Q: A tyrosine sits in a loop of the target, next to a helix bearing a cluster of acidic side chains. The target is a peptidoglycan binding-like domain-containing protein from a Verrucomicrobiota bacterium, and the design facing it is a 94-residue minibinder.

Target sequence: MYGYDGLPPDQIIANVQYALQQLGYFSEAVDGVLGGVTRSAIEDYQVENNLPVTGAIDRPLLISLGFIR

Starting binder sequence: PPELVRIEVRAPPDPSRESVSLFRARGRLFEVVIRRAAPPPGFTREDLSPGVRARLEGGTFILDVPVESLEPEYVVLRFLARGRFYRARLRRLQ

Computed backbone of the complex, before any changes:
């Protein structure tokens, strides 16, 4: 997982879950846990946004969601 | 008219869980993952994948999908079933 802003891992995961929830990719509670449903939502987003389909919180994902430059 | 491939995927009783299956089409193996999703803001019929027919019947998703949708390594199809919006992610494995 790519880290940013010195945040702990659970906060990074929660930020990604919230962003995906707002975009309609994730409908579970935002819990800061990188579980199977979260990874699947990441993969759906990656396919639809022409990113490498990793299911991981990587640098291209974070750039695409607007969390880093 | 485009050729269709039928995909059948058992839906788990818990709607928060993904429906996952493997299927063969056109001599290739695919994985399909179906998740309930929110429609995008400003949702219209143009947000649905063209040529896809879908229903949820007896706890099974039944999709008829244009064969050209199976050409990329990955594709996400967007459909309605019983008034709910879903995404199906197809991945070519072989």
């Amino acid at each position: 997982m790519y880290g940013y802003d010195g945040l702990p891992p659970d906060q990074i995961i929660a930020n990604v879950q919230y962003a995906l929830q707002q975009l309609g990719y994730f409908s579970e509670a935002v819990d800061g846990v990188l579980g199977g449903v979260t990874r699947s939502a990441i993969e759906d987003y990656q396919v639809e946004n022409n990113l490498p389909v990793t299911g991981a919180i990587d640098r291209p994902l974070l750039i695409s969601l607007g969390f880093i430059r | 008219p485009p050729e269709l491939v039928r995909i059948e995927v058992r839906a788990p009783p818990d709607p928060s869980r993904e429906s996952v299956s493997l299927f063969r089409a056109r001599g290739r193996l695919f994985e399909v993952v179906i998740r309930r999703a929110a429609p995008p803001p400003g949702f219209t019929r143009e947000d649905l994948s063209p040529g896809v027919r879908a229903r949820l019947e007896g706890g099974t998703f039944i999709l008829d999908v244009p064969v050209e949708s199976l050409e990329p390594e990955y594709v996400v199809l967007r459909f309605l079933a019983r008034g709910r919006f879903y995404r199906a992610r197809l991945r070519r494995l072989q």

How do the two meet?

A: The structures and every gain or loss in binding described here are computed, and none has been checked by experiment. The binder's Arg35, Arg78, Arg87 and Arg89 form salt bridges with the target's acidic cluster of Glu43, Asp44 and Glu48, and Arg35 and Arg87 also reach that loop tyrosine, Tyr25. The binder's Tyr74 and Val76 lie against target Val47, while its Glu18 hydrogen-bonds to target Ser40.

Q: What happens with asparagine in place of Arg87 and isoleucine in place of Arg89, both on the binder's sixth strand?

A: This mutant is expected to be a weaker binder than the starting design. Arg87 pairs with target Glu48 and hydrogen-bonds to the backbone of target Gly24, while Arg89 pairs with target Glu43 and Asp44. The mutant cannot be placed reliably on the target, so its contacts are unknown. Losing two positive charges opposite an acidic helix is a likely cause, though the swaps cannot be judged separately.

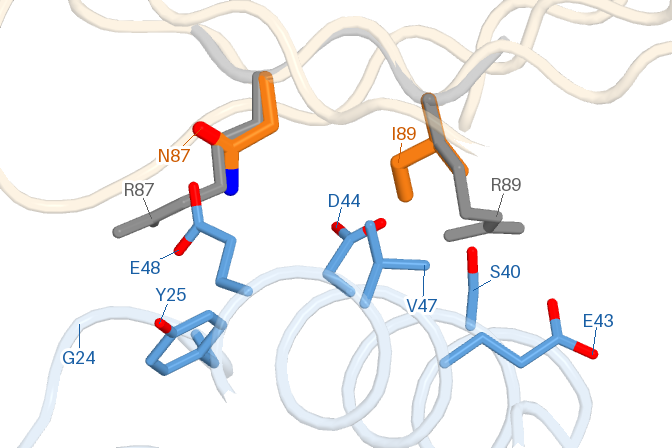
Asparagine and isoleucine in place of Arg87 and Arg89, overlaid on the earlier pose near target Gly24, Glu43, Asp44 and Glu48, with old side chains gray, new ones orange and target residues blue. Only one of the repeated predictions is pictured each time, with dashes for its possible hydrogen bonds; a bond that most other predictions lack is treated as absent in the text.

Q: And proline in place of Ala38, in a binder loop?

A: That swap is predicted to boost binding greatly. Alanine only grazes target Gly24, whereas proline rests against both Gly24 and Ser27 of the target's loop. Its ring offers more surface and restricts the backbone, which may hold the two loops together. This mutant becomes the best design so far.

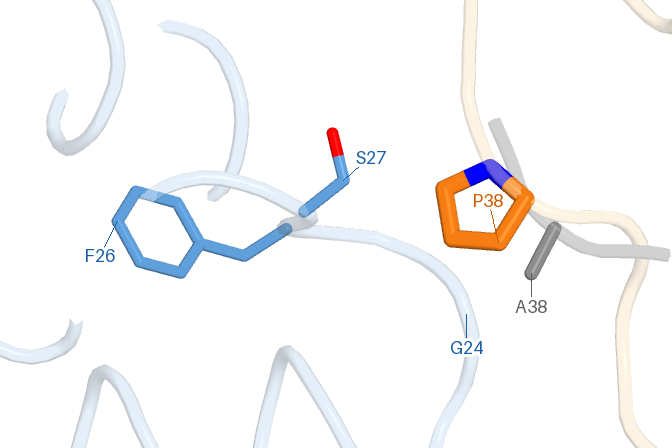
Proline in place of Ala38, with target Gly24, Phe26 and Ser27.

Q: With Pro38 kept, what does histidine in place of Tyr74 do?

A: It is predicted to diminish binding. Either ring at this sixth-strand position lies against target Val47 and Val53, so the partners stay the same. Histidine is smaller and more polar, and probably covers those hydrophobic valines less well.

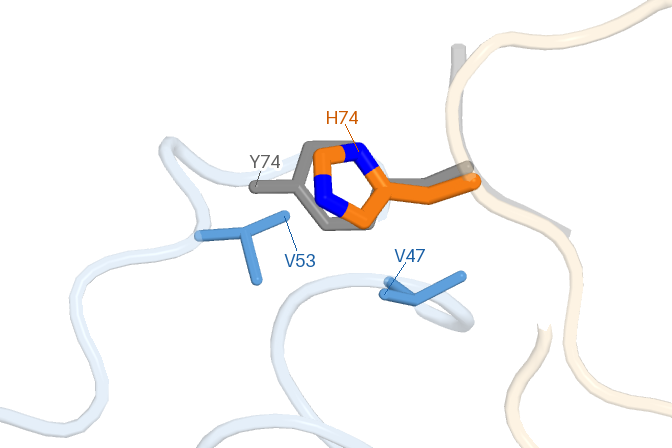
Histidine in place of Tyr74, with target Val47 and Val53.

Q: How about valine in place of Arg35 together with glutamine in place of Pro41?

A: A much weaker binder is expected. From the third strand, Arg35 forms a salt bridge with target Asp44, hydrogen-bonds to the backbone of target Tyr25 and lies along target Ser40 and Ala41. Pro41, in a loop, sits against target Leu23. No dependable pose emerges for the mutant. Valine lacks arginine's reach and charge, and glutamine is a polar partner for leucine, so either swap could be responsible.

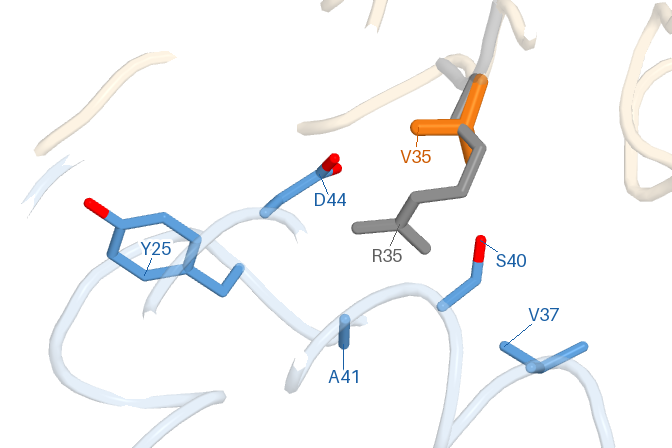
Valine in place of Arg35, overlaid on the earlier pose near target Tyr25, Ser40, Ala41 and Asp44.

Q: What comes of alanine in place of Val75, on the sixth strand?

A: The swap is predicted to diminish binding sharply. Valine only brushes target Val47, yet with alanine the binder's placement becomes uncertain. So slight a contact does not explain so large a loss.

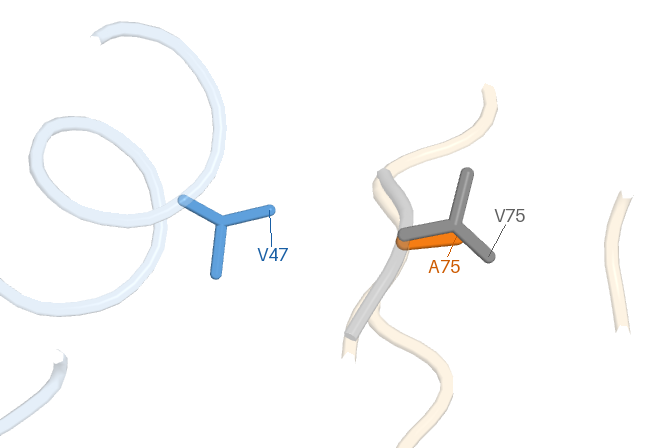
Alanine in place of Val75, with target Val47.

Q: Further along that strand, what about glutamate in place of Arg78?

A: This mutant is expected to be a far weaker binder. Arg78 makes a salt bridge with target Glu48, and the mutant has no trustworthy bound arrangement. Reversing the charge presumably turns an attraction into repulsion between two carboxylates.

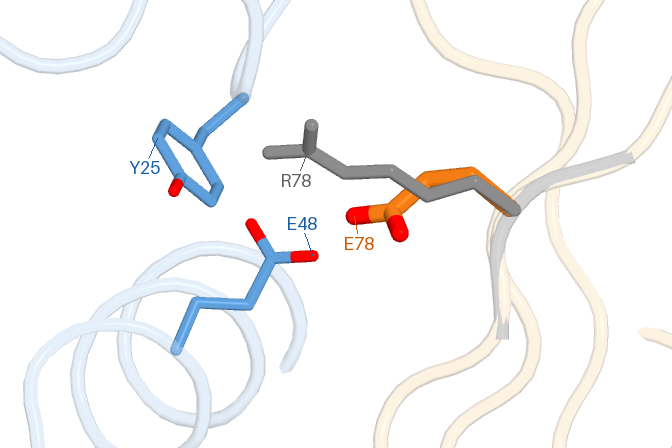
Glutamate in place of Arg78, overlaid on the earlier pose near target Tyr25 and Glu48.

Q: How does threonine in place of Pro39 fare?

A: It is predicted to diminish binding. Pro39 lightly touches target Gly24, while threonine makes no lasting contact, and the binder's Pro41 also loses its contact with target Leu23. That suggests Pro39 shapes the loop so that a neighbour can reach the target.

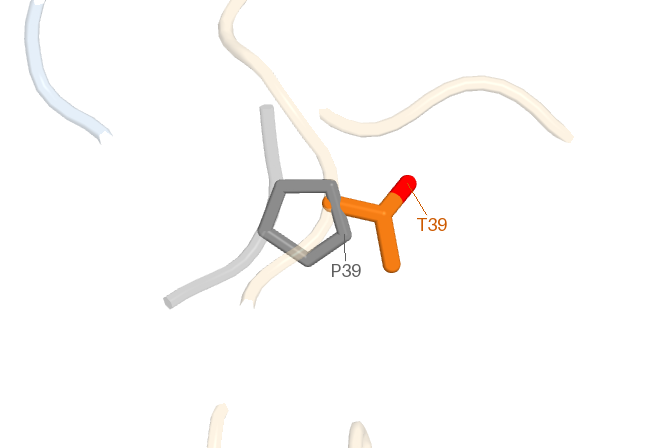
Threonine in place of Pro39, with no target residue close enough to draw.

Q: Suppose a mutant has alanine in place of Pro38 and histidine in place of Tyr74?

A: It is expected to be a much weaker binder than the best design so far. Histidine still meets target Val47 and Val53, but alanine gives up target Ser27 and only skims Gly24. Elsewhere, binder Pro41 leaves target Leu23, and binder Arg89 loses its hydrogen bond to target Ser40. Histidine alone costs less in the same design, so removing the proline probably adds to the damage.

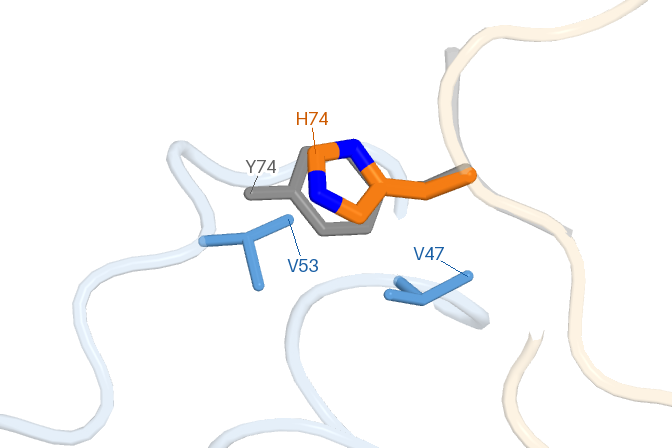
Histidine in place of Tyr74 in the double mutant, with target Val47 and Val53.

Q: What about phenylalanine in place of Pro41?

A: That is predicted to diminish binding severely. Proline fits against target Leu23, but the phenylalanine mutant finds no convincing pose. Hydrophobic character alone seems insufficient here, and proline's compact shape or its constraint on the loop may be what counts.

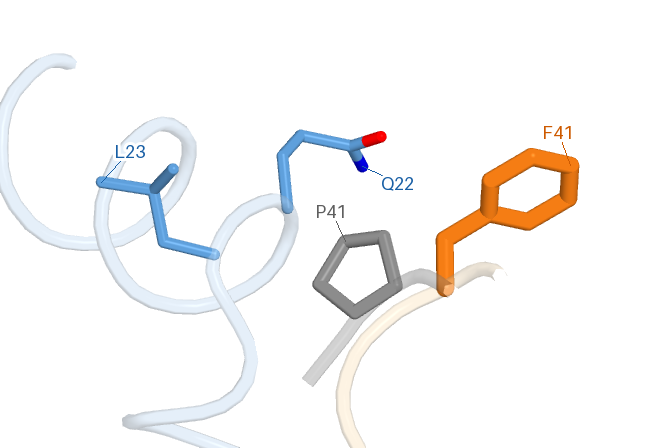
Phenylalanine in place of Pro41, with target Gln22 and Leu23.

Q: And leucine in place of Tyr74?

A: A far weaker binder is expected. Tyrosine covers target Val47 and Val53, whereas with leucine the complex is too uncertain to assign contacts. Leucine would ordinarily suit valines, so this patch may prefer the reach and flat face of an aromatic ring.

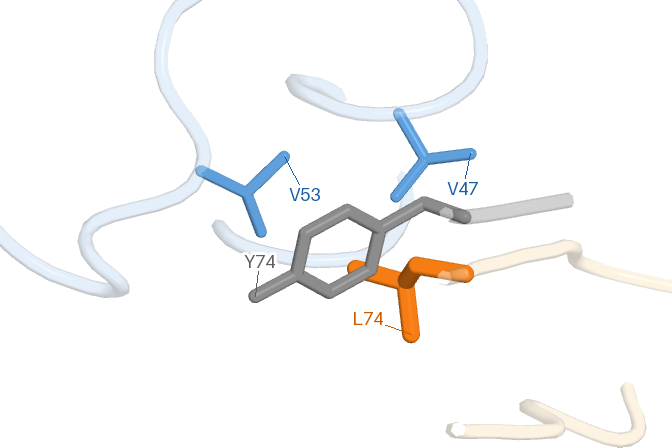
Leucine in place of Tyr74, with target Val47 and Val53.

Q: What follows from glutamate in place of Arg26, in a binder loop?

A: The swap is predicted to boost binding, and Glu26 joins Pro38 in the best design so far. Neither arginine nor glutamate here touches the target consistently, so contacts do not account for the gain. An effect on the binder's own loop or charge distribution is possible.

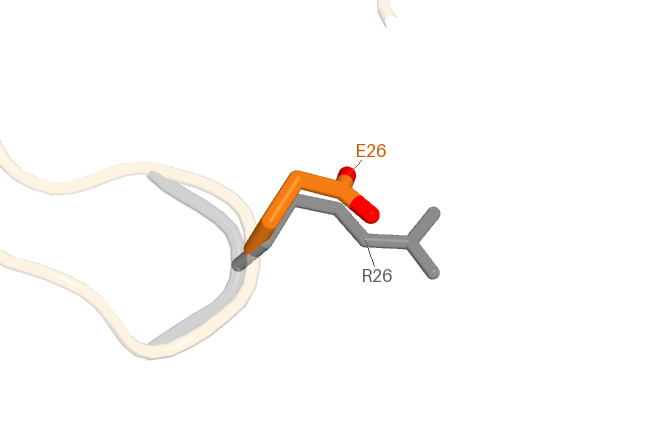
Glutamate in place of Arg26, with no target residue near enough to show.

Q: On that design, what does serine in place of the binder's Asp47 do?

A: The mutant is expected to be a much weaker binder. This loop position has no persistent contact with the target before or after the swap, which leaves the loss unexplained. Aspartate might support the binder's local structure.

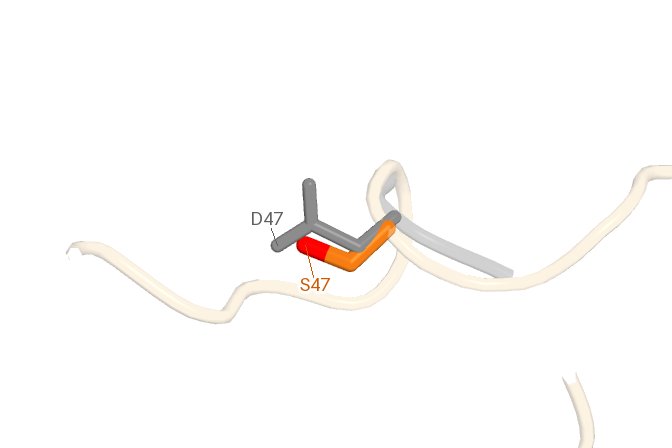
Serine in place of Asp47, with no target residue within drawing range.

Q: With Glu26 present, how does histidine in place of Tyr74 turn out?

A: Here it is predicted to diminish binding greatly. Histidine keeps tyrosine's partners, target Val47 and Val53, and binder Arg89 even gains packing against target Asp44. The contacts do not explain the size of the drop, but its direction again suggests a preference for the larger ring.

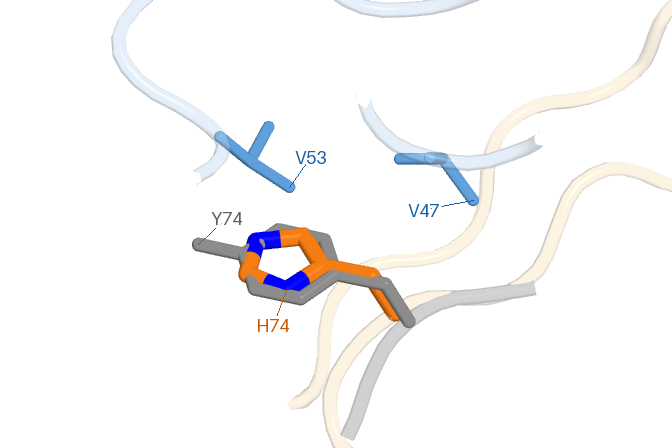
Histidine in place of Tyr74, beside target Val47 and Val53.

Q: What about serine in place of Ala37 along with alanine in place of Val75?

A: This mutant is expected to be a stronger binder, and both swaps enter the best design so far. Loop position 37 still only grazes target Gly24 and Tyr25, as position 75 does target Val47. However, binder Pro38 now also presses against target Tyr25, perhaps through a small shift of the loop. Ala75 is strongly unfavorable in the earlier design lacking Ser37 and Glu26, so its effect appears to depend on context. No mutant isolates Ser37, and the credit belongs to the pair.

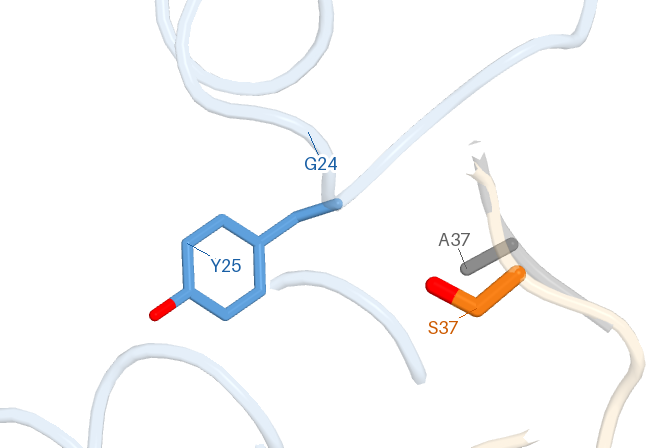
Serine in place of Ala37, with target Gly24 and Tyr25.

Q: From there, what happens with serine in place of Arg87?

A: It is predicted to diminish binding steeply. Arg87 spans the target's loop and helix, hydrogen-bonding to the Gly24 backbone, lying along Tyr25 and Asp44, and pairing with Glu48. The mutant's position on the target is unresolved. Short, neutral serine probably cannot bridge those two parts of the site.

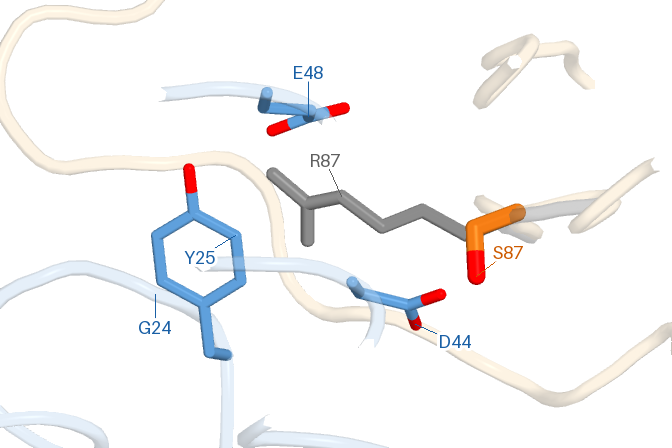
Serine in place of Arg87, overlaid on the earlier pose near target Gly24, Tyr25, Asp44 and Glu48.

Q: And methionine in place of Pro41 with histidine in place of Arg78?

A: The result is expected to be a far weaker binder. The original residues meet target Leu23 and Glu48, respectively, and their replacements cannot be located with confidence. Methionine frees the backbone that proline constrains, while histidine is shorter than arginine and mostly uncharged at neutral pH. Either or both could matter.

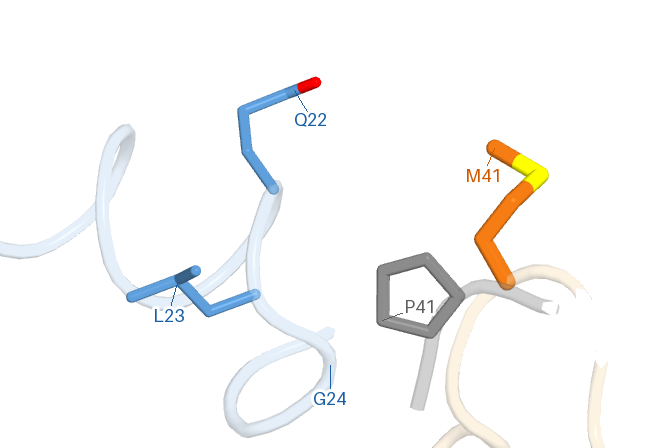
Methionine in place of Pro41, overlaid on the earlier pose near target Gln22, Leu23 and Gly24.

Q: How about asparagine in place of Glu18 plus tyrosine in place of Val76?

A: Together they are predicted to diminish binding greatly. Glu18 reaches from a loop to hydrogen-bond with target Ser40, and Val76, on the sixth strand, nestles against target Val47 and Glu48. The mutant yields no reliable complex. Asparagine may fall short of the serine, or tyrosine may crowd the helix, but the effects cannot be separated.

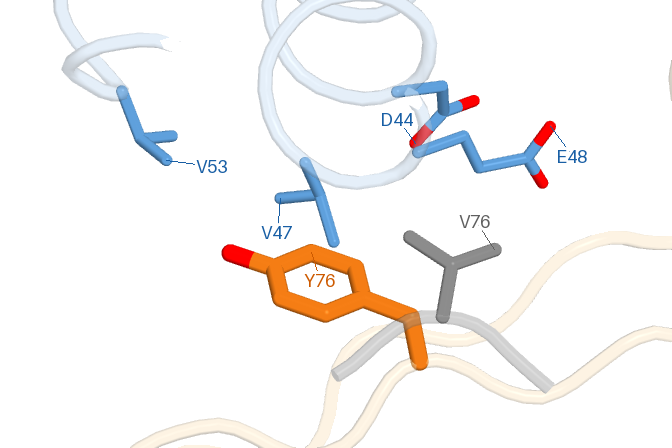
Tyrosine in place of Val76, with target Asp44, Val47, Glu48 and Val53.

Q: What does aspartate in place of Arg89 do?

A: A much weaker binder is expected. Arg89 engages the target's helix through salt bridges to Glu43 and Asp44, a hydrogen bond to the Ser40 backbone and packing against Val47. With aspartate, no clear binding mode remains, plausibly because a short acidic side chain is repelled by the target's acids.

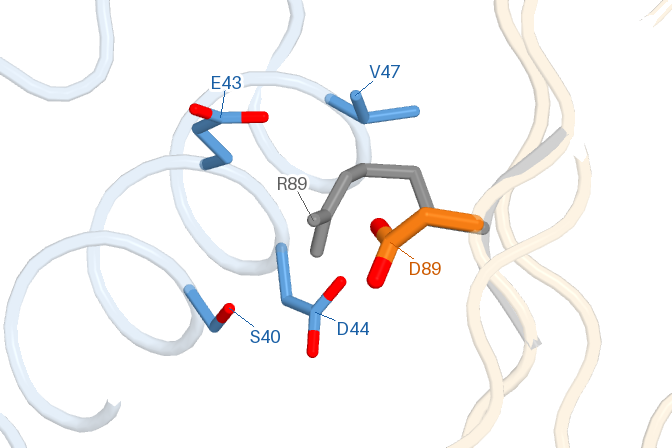
Aspartate in place of Arg89, overlaid on the earlier pose near target Ser40, Glu43, Asp44 and Val47.

Q: Which design comes out best overall?

A: It carries glutamate in place of Arg26, serine in place of Ala37, proline in place of Ala38 and alanine in place of Val75. It is expected to be a far stronger binder than the starting design, and its interface is modelled with confidence.

Final sequence: PPELVRIEVRAPPDPSRESVSLFRAEGRLFEVVIRRSPPPPGFTREDLSPGVRARLEGGTFILDVPVESLEPEYAVLRFLARGRFYRARLRRLQ

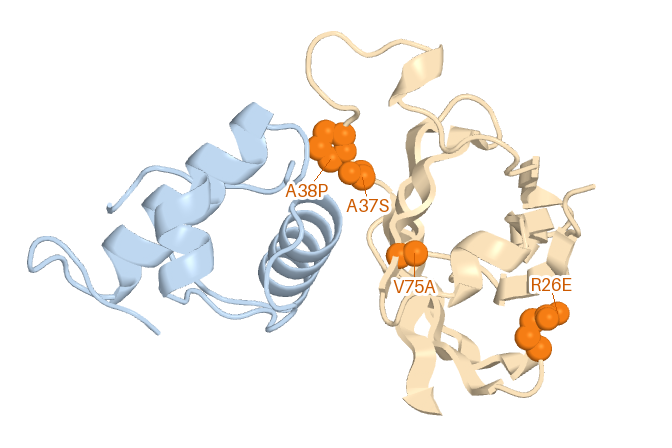
The whole final complex, with the target pale blue, the binder pale orange and side chains that differ from the start as orange spheres.

Q: So what does this target want from a binder?

A: The predictions favor long, positive side chains at binder positions 35, 78, 87 and 89, facing target Glu43, Asp44 and Glu48. Single swaps support arginine at the last three, while the case for Arg35 comes from a double mutant. They also favor a large aromatic ring, Tyr74, over target Val47 and Val53. Compact Val76 and hydrogen-bonding Glu18 complete the binder's contacts with the helix, though they are only changed together.

Opposite the target's loop, the predictions favor prolines. Pro38 ends up against target Gly24, Tyr25, Phe26 and Ser27, Pro41 meets target Leu23, and Pro39 seems to position it. Glu26, Asp47 and the Ser37 and Ala75 pair are also preferred in the binder, despite little or no target contact.

The predictions argue against neutralizing or reversing the interface arginines, putting histidine or leucine at position 74, replacing those loop prolines, or assuming that a residue is free to change because it hardly meets the target.